# A minibinder on the strands of a DUF4446 protein

The target is a DUF4446 domain-containing protein from the Parcubacteria group, possibly just one domain of it.

Target sequence: MISFFNQNKKSPAAVSKESVKRIEQLEKKVLELSTRLEKLQLGMKKALVKVGVVRFNPFHETGGDQSFAIALLDEYNTGFVLMSHYMKDHNRVYAKPVVKGVSEYMLSEEEKEAMRKAMNPVRNSQE

Starting binder: QIYEVEAKSMLESFIAAIDAMILFGVPKDRAISIIEEVLEELEEENENVNPAEMLDIIEEKYENQ

The predicted pose of the binder on its target:
């Protein structure tokens, strides 16, 4: 019974059905990729791309500037300000949230300067 | 809510800063890069700092995270 009709040979209609199925699969993949791209683009607007760094000596009496403050903000000036306060025997590291350029916590002058640097990228980029 | 950590050395302070950045959603590699920039500036002003050695320790710590 296995005829010579070569079951590998496909009719025009069978080839068309396979192509339609591949197109549908590709359309599904394109939609999935488009959805992922939109989510990535939205996430990039929330990325903490604005950076301000300030180094200081909190006691003004010894060594170089070993303390630092780092502000990291998104496009909407939301993010956080981090500070490492160097002491003789230990350091403290804090991070305070910032929402639209304002923190509910008291900021030191160095933390405020880091915030200003992060919000004014022209000054940081000229170097 | 304030994140606060004590550190017993400059190295531990850098690690705490990186951990804080990661906690707030900063990618690990970017957090390390920011601290590397701070570390390079410290070398210019403080001859007792060895940034290459500290950076090696930091990179090794976060290699498998």
């Amino acid at each position: 019974m296995i005829s010579f009709f070569n079951q590998n040979k496909k009719s025009p209609a069978a080839v068309s059905k396979e192509s339609v199925k591949r197109i549908e699969q590709l359309e599904k993949k394109v939609l999935e990729l488009s959805t992922r791209l939109e989510k990535l683009q939205l996430g990039m607007k929330k990325a903490l791309v604005k950076v301000g760094v300030v180094r200081f000596n909190p006691f003004h009496e010894t060594g170089g500037d070993q303390s630092f403050a780092i502000a990291l903000l998104d496009e909407y000036n939301t993010g956080f300000v981090l500070m490492s306060h160097y002491m003789k025997d230990h350091n403290r590291v804090y991070a305070k949230p910032v929402v639209k350029g304002v923190s509910e916590y008291m900021l030191s002058e160095e933390e405020k300067e880091a915030m200003r640097k992060a919000m004014n990228p022209v000054r940081n980029s000229q170097e | 809510q304030i994140y606060e950590v004590e550190a017993k050395s400059m190295l531990e302070s850098f690690i705490a800063a990186i951990d804080a950045m990661i906690l707030f959603g900063v990618p690990k590699d970017r957090a390390i890069s920011i601290i590397e920039e701070v570390l390079e500036e410290l070398e210019e002003e403080n001859e007792n700092v060895n940034p290459a050695e500290m950076l090696d320790i930091i990179e090794e710590k976060y290699e498998n995270q």

All structures and binding outcomes here are computational predictions, not assay measurements.

The 65-residue binder pairs its first strand with target V93 and A95 through backbone hydrogen bonds. Its two helices cover a hydrophobic face formed by target F68, I70, L72, F80 and L82. Salt bridges link binder E4 and E6 to target R92, and binder E41 and E45 to target R55.

Each design is built on the baseline, the best design so far, and compared with it. Mutations are always in the binder.

## Helix 1 and the loop after it

Binder V26, in the loop between the helices, rests against target F80. What is the verdict on V26F?

Prediction: Unfavourable, with weaker binding. The ring reaches target L48, V51 and L72 but leaves F80. Binder I34 shifts from target L72 to V51, and binder R30 and E6 lose polar contacts, suggesting that the extra bulk displaces the binder.

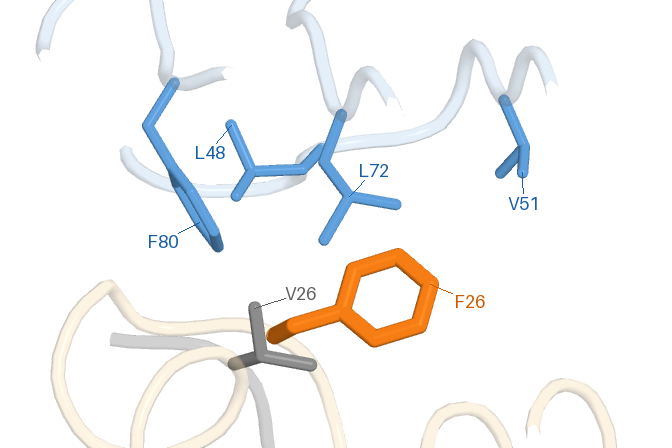
V26F near target L48, V51, L72 and F80, with the old side chain gray, the new one orange and target residues blue. In every panel, a dashed line is a polar contact in that particular model; a bond that most other predictions lack is treated as absent in the text.

Binder S13, in helix 1, hydrogen-bonds to target N91. Is S13N harmful or helpful to the complex?

Prediction: Helpful. Asparagine gives up that bond, but bonds to target S84 and the H85 backbone and packs against V93. Its longer amide, both donor and acceptor, probably suits this polar patch. S13N joins the baseline.

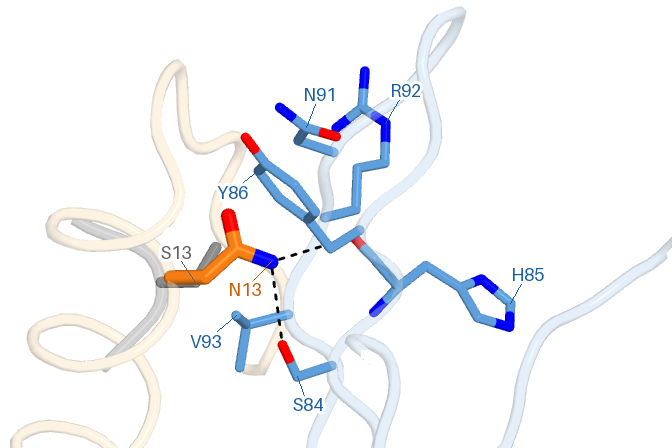
S13N beside target S84, H85, N91 and V93.

Binder E4 meets target R92 and Y94, N13 holds its new bonds, and A17 touches target F68 and L82. Do E4I, N13D and A17G together tend to improve or spoil binding?

Prediction: They spoil it badly, and the binder has no reliable placement. Losing a salt bridge, removing the amide donor and putting flexible glycine in a helix could all contribute.

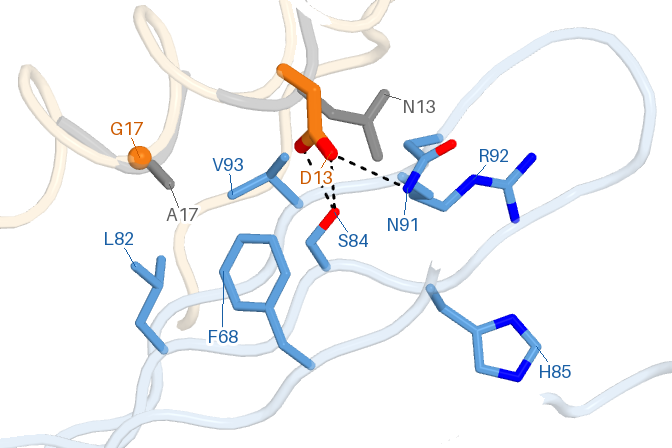
N13D and A17G with target F68, L82, S84 and H85.

Binder A16, in helix 1, touches target V93. Does A16Y give better predicted affinity than the baseline?

Prediction: No, about equal affinity. Tyrosine still touches only V93, so its ring apparently finds little to use. A16 stays.

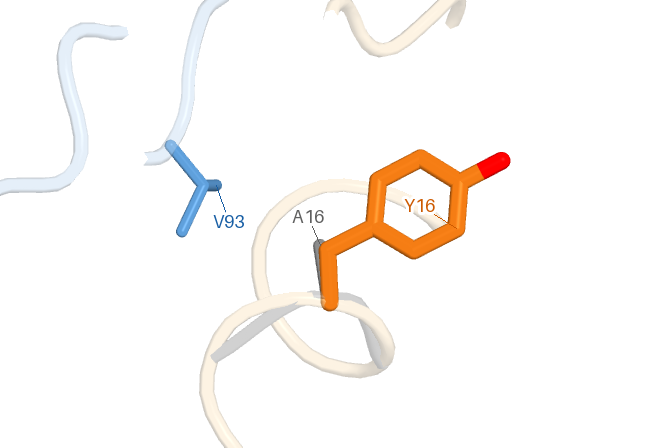
A16Y next to target V93.

## Helix 2 and the hydrophobic face

Binder L42, in helix 2, lies against target R55 and Q66. Assume L42M is introduced: is binding predicted to drop?

Prediction: No, it rises. Methionine keeps Q66 and trades R55 for target F68, probably because its flexible, unbranched chain can reach the ring. L42M is carried forward.

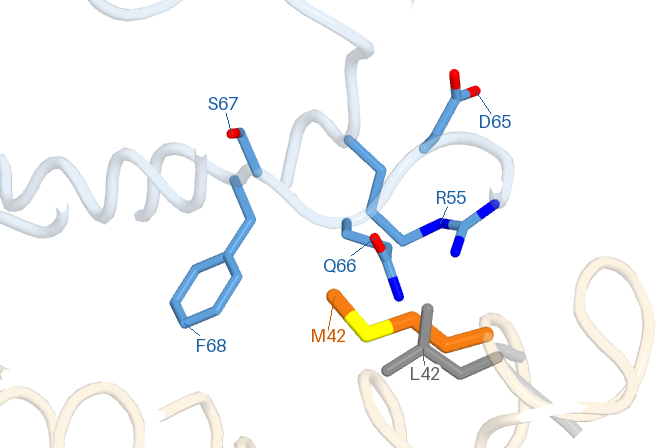
L42M among target R55, Q66 and F68.

Binder E4 pairs with target R92, M21 covers target L72, F80 and L82, and I35 touches target F68. Would a design with E4Q, M21F and I35Q bind less well?

Prediction: Yes, less well. Q4 replaces the salt bridge with a hydrogen bond, F21 adds target I70, and Q35 stays on F68. Lost charge, crowding or a polar group on a hydrophobic face could each be responsible.

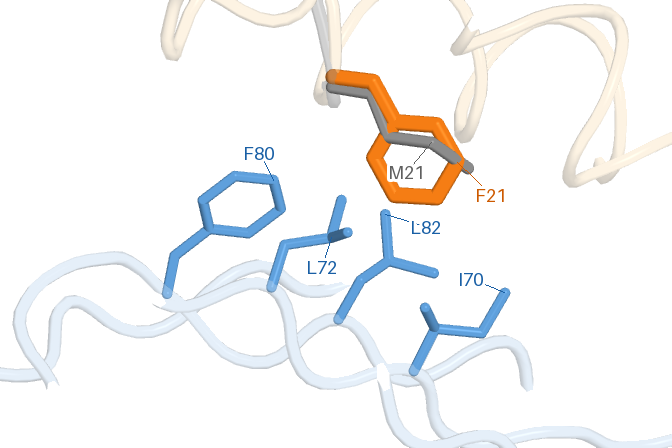
M21F against target I70, L72, F80 and L82.

## The loops and the ends of the interface

Binder A7 makes a backbone bond with target N91, M10 touches target Q66 and Y86, and binder V49 only grazes Q66. What is the verdict on A7P, M10L and V49I?

Prediction: Favourable, as binding improves. P7 loses the backbone bond but packs against target R92 and V93, L10 keeps only Y86, and I49 settles on Q66. Binder I2 gains a backbone bond with target A95. Proline may stiffen the loop and help the strands pair, though no mutation can be credited alone. All three enter the baseline.

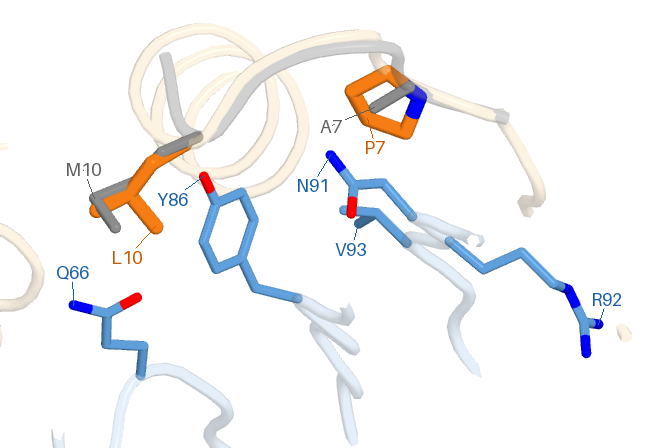
A7P and M10L near target Q66, Y86, R92 and V93.

Binder Q1 touches target Y94 and Y105, with its backbone bonded to Y105. Is Q1L harmful or helpful?

Prediction: Neither; it is roughly neutral. Leucine keeps these contacts and adds target K96, which may count for little at a chain end. Q1 stays.

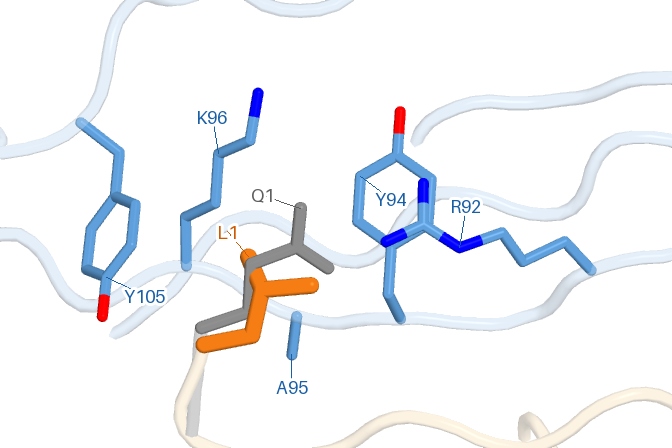
Q1L beside target Y94, K96 and Y105.

Binder V26 touches target F80, E41 forms a salt bridge with target R55, and M42 packs against target R55, Q66 and F68. Do V26L, E41Q and M42N tend to improve or spoil binding?

Prediction: They tend to spoil it. L26 moves to target L48 and L72, while Q41 and N42 hydrogen-bond to R55. These bonds probably fail to make up for the packing lost at F80 and F68.

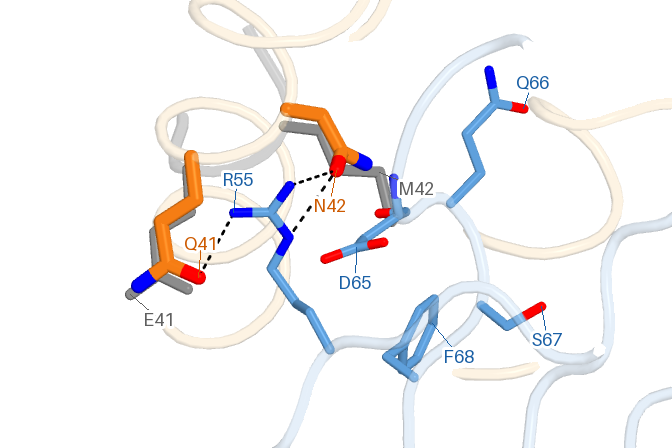
M42N and E41Q around target R55, Q66 and F68.

## The centre of helix 1

Binder A17 and I35 both touch target F68, and M21 touches target L72 and F80. Do A17I, M21L and I35V give better predicted affinity?

Prediction: No, far poorer affinity. I17 adds target L82, S84 and V93, and L21 adds L82. However, V35 loses steady contact, and binder R30, I34 and V38 each shed a contact, as though helix 2 is being lifted away.

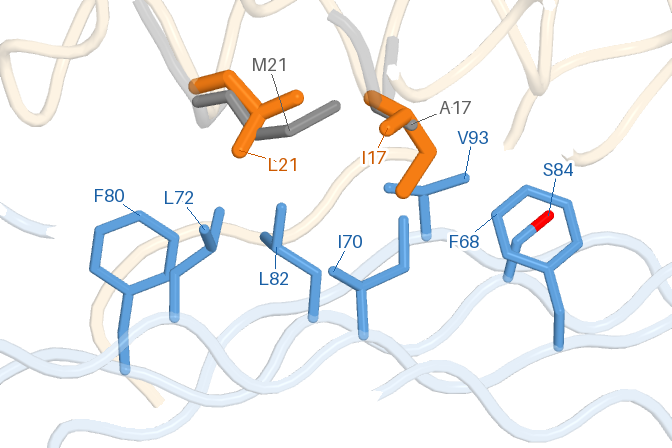
A17I and M21L facing target F68, L72, F80, L82, S84 and V93.

Assume A17L alone is introduced, replacing the methyl group on target F68. Is binding predicted to drop?

Prediction: Yes, sharply. Leucine also reaches target L82, S84 and V93, but binder I35 leaves F68, V38 leaves target R55, and the E41 salt bridge breaks. A large residue here likely acts as a wedge, which could explain the A17I design too.

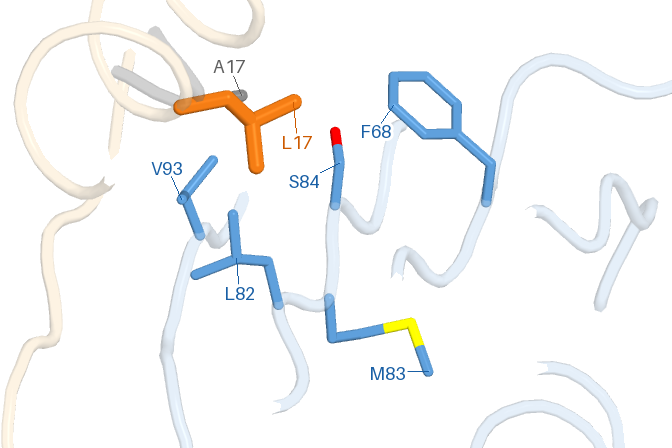
A17L among target F68, L82, S84 and V93.

## The rim

Binder Q1 still sits on target Y94 and Y105. Would Q1W bind less well than the baseline?

Prediction: No, about as well. Tryptophan touches target R92, Y94 and K96 and keeps the backbone bond to Y105. As with leucine, side-chain identity seems to matter little, and the baseline stands.

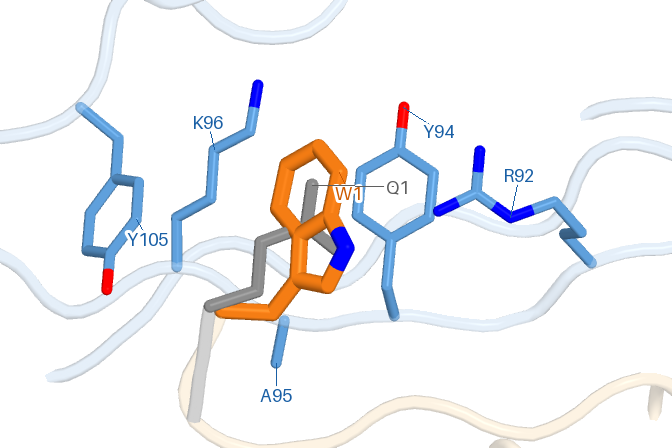
Q1W near target R92, Y94, K96 and Y105.

Binder S9, in the loop before helix 1, just brushes target Y86 and N91. What is the verdict on S9N?

Prediction: Neutral, with binding essentially unchanged. Asparagine is equally peripheral, and binder I49 slips off target Q66 at no evident cost. S9 stays.

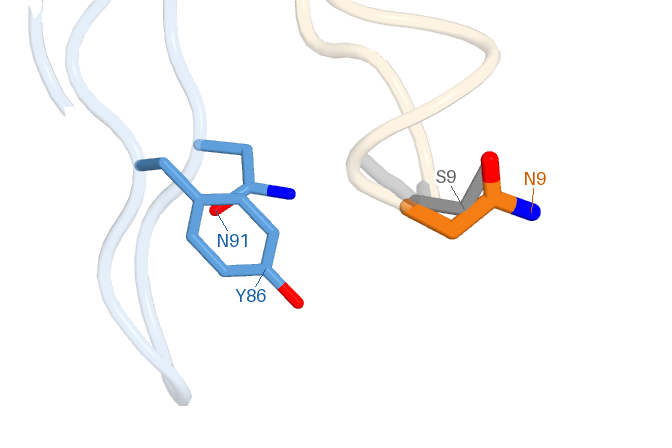
S9N near target Y86 and N91.

Binder R30, in helix 2, hydrogen-bonds to the backbone of target L48 and V49 and packs against the latter. Is R30M harmful or helpful?

Prediction: Neither. Methionine keeps the packing without the bonds, while binder E45 gains a bond to the target D65 backbone. Water may readily replace the arginine's bonds at this edge. R30 stays.

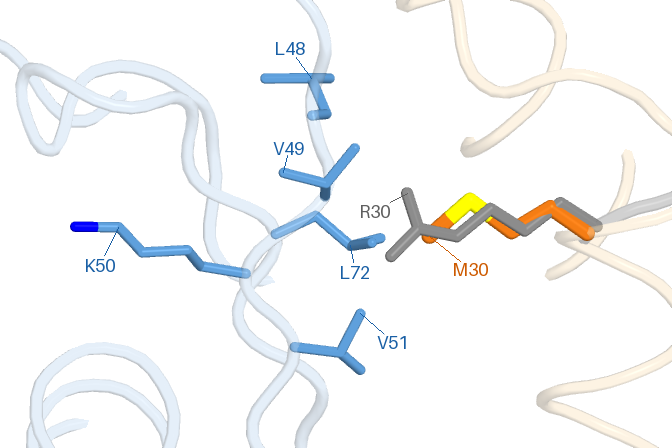
R30M beside target L48 and V49.

Binder E6 touches target R92, P7 touches target R92 and V93, and I35 touches target F68. Do E6L, P7H and I35K tend to improve or spoil binding?

Prediction: They spoil it severely, leaving no dependable model of the complex. Lysine's charge beside the hydrophobic face is one plausible cause, and a loosened loop is another.

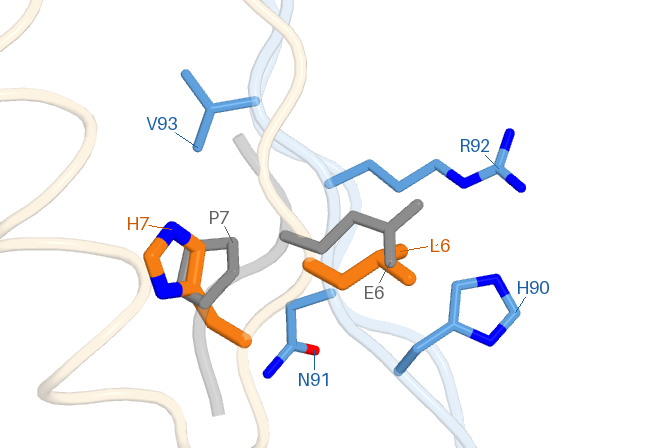
P7H and E6L near target N91, R92 and V93.

Binder E41 packs against target R55 and forms a salt bridge with it. Does E41A give better predicted affinity?

Prediction: No, about equal affinity. Alanine still touches R55, and binder E45 gains contacts with target D65. The bridge seems dispensable, perhaps because E45 also offers R55 a negative charge. The baseline keeps E41.

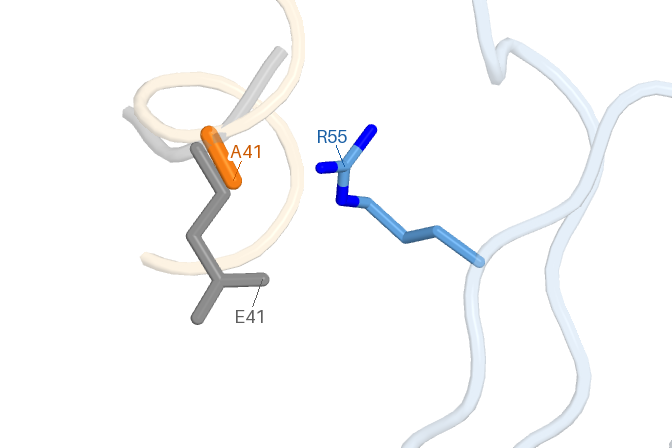
E41A next to target R55.

## The paired strand and the polar contacts

Binder Y3 packs against target V93, N13 bonds to target S84 and H85, and E45 pairs with target R55, close to the like-charged D65. Assume Y3M, N13A and E45A are introduced: is binding predicted to drop?

Prediction: Yes, it drops. M3 keeps its backbone bond with target A95 but leaves V93, A13 loses both hydrogen bonds, and A45 has no lasting contact. Binder Q1 and I2 also lose backbone bonds. Given the earlier gain from asparagine, N13A is a reasonable suspect, though it is not isolated.

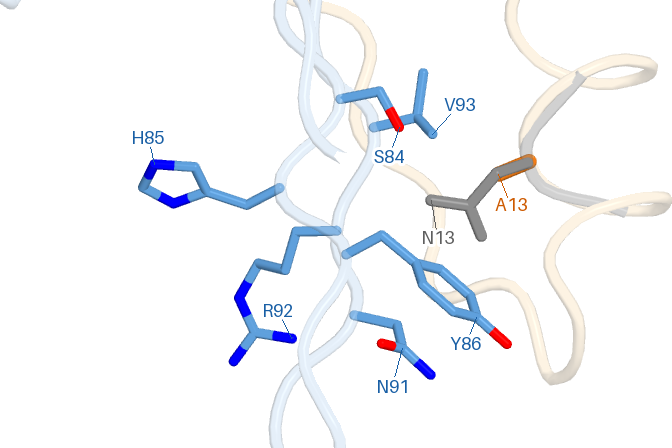
N13A with target S84, H85, Y86 and V93.

Binder Y3 and A16 both touch target V93, and N46 bonds to the target G63 backbone. Would a design with Y3F, A16Y and N46H bind less well?

Prediction: Yes, less well. F3 keeps its backbone pairing but leaves V93, Y16 stays on V93, and H46 merely skims target Q66. A16Y was neutral in an earlier baseline, so the other two mutations are likelier causes.

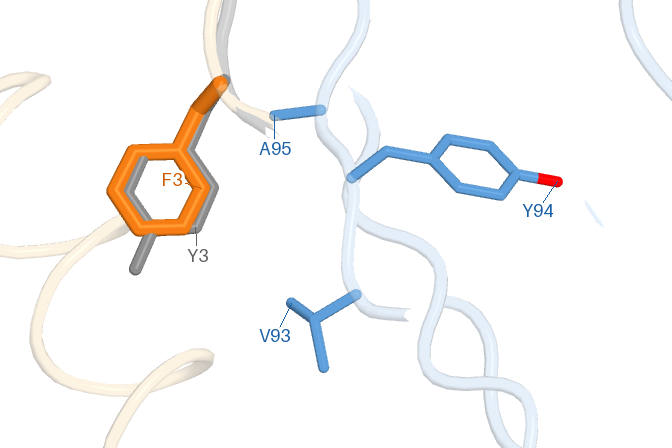
Y3F beside target V93, Y94 and A95.

Binder E4 meets target R92 and Y94, P7 packs against target R92 and V93, and N46 bonds to target G63. What is the verdict on E4L, P7Q and N46Y?

Prediction: Strongly unfavourable, with much weaker binding. L4 keeps only Y94, Q7 restores the backbone bond with target N91 but loses proline's packing, and Y46 touches G63 without a hydrogen bond. Binder M42 also leaves target F68. These scattered losses probably add up.

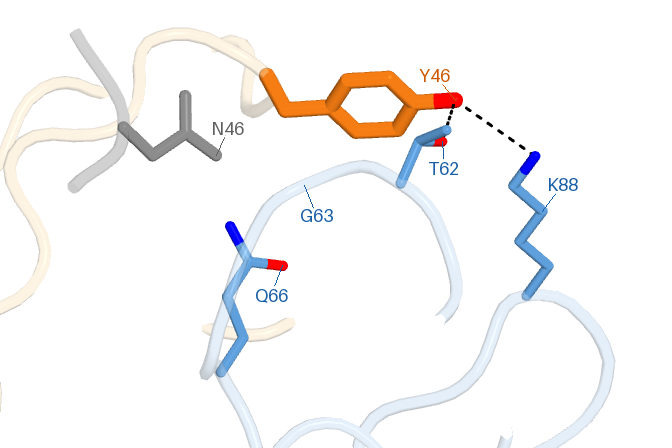
N46Y near target G63 and Q66, with the old binder laid onto the new pose.

## What this target wants

The best design carries A7P, M10L, S13N, L42M and V49I. It has a confidently modelled interface and is predicted to bind far better than the starting design.

Final binder: QIYEVEPKSLLENFIAAIDAMILFGVPKDRAISIIEEVLEEMEEENENINPAEMLDIIEEKYENQ

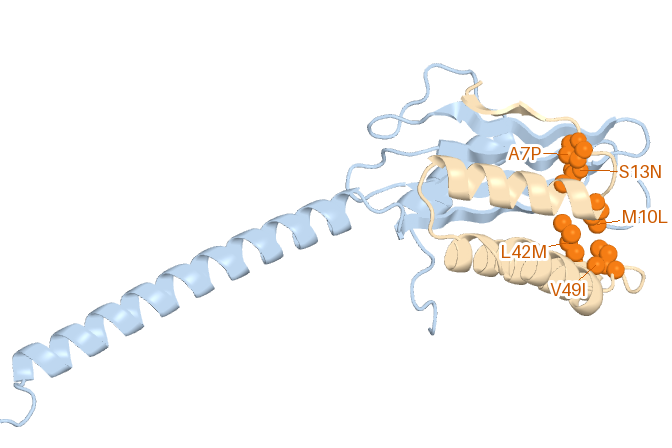
The final complex, with the target pale blue, the binder pale orange and the side chains that differ from the start as orange spheres.

The predictions favor a binder strand paired with target V93 and A95, and snug hydrophobic cover over target F68, I70, L72 and F80, supplied by binder F14, A17, M21, F24, V26, I34, I35 and V38. The clearest preferences are an amide at binder position 13 for target S84 and H85, flexible methionine at 42 for target F68, alanine at 17 and compact valine at 26.

Binder P7, L10 and I49 are favored as a group. Keeping Y3, E4, I35 and N46 looks prudent, although each is changed only alongside other mutations. Binder positions 1, 9, 16, 30 and 41 tolerate the single mutations tried, without predicted gain.

Above all, the predictions argue against bulk at binder positions 17 and 26 and, less certainly, against polar residues at 35 and 42. A side chain that touches more of this target can still lower predicted binding, apparently by pushing its neighbours out of place.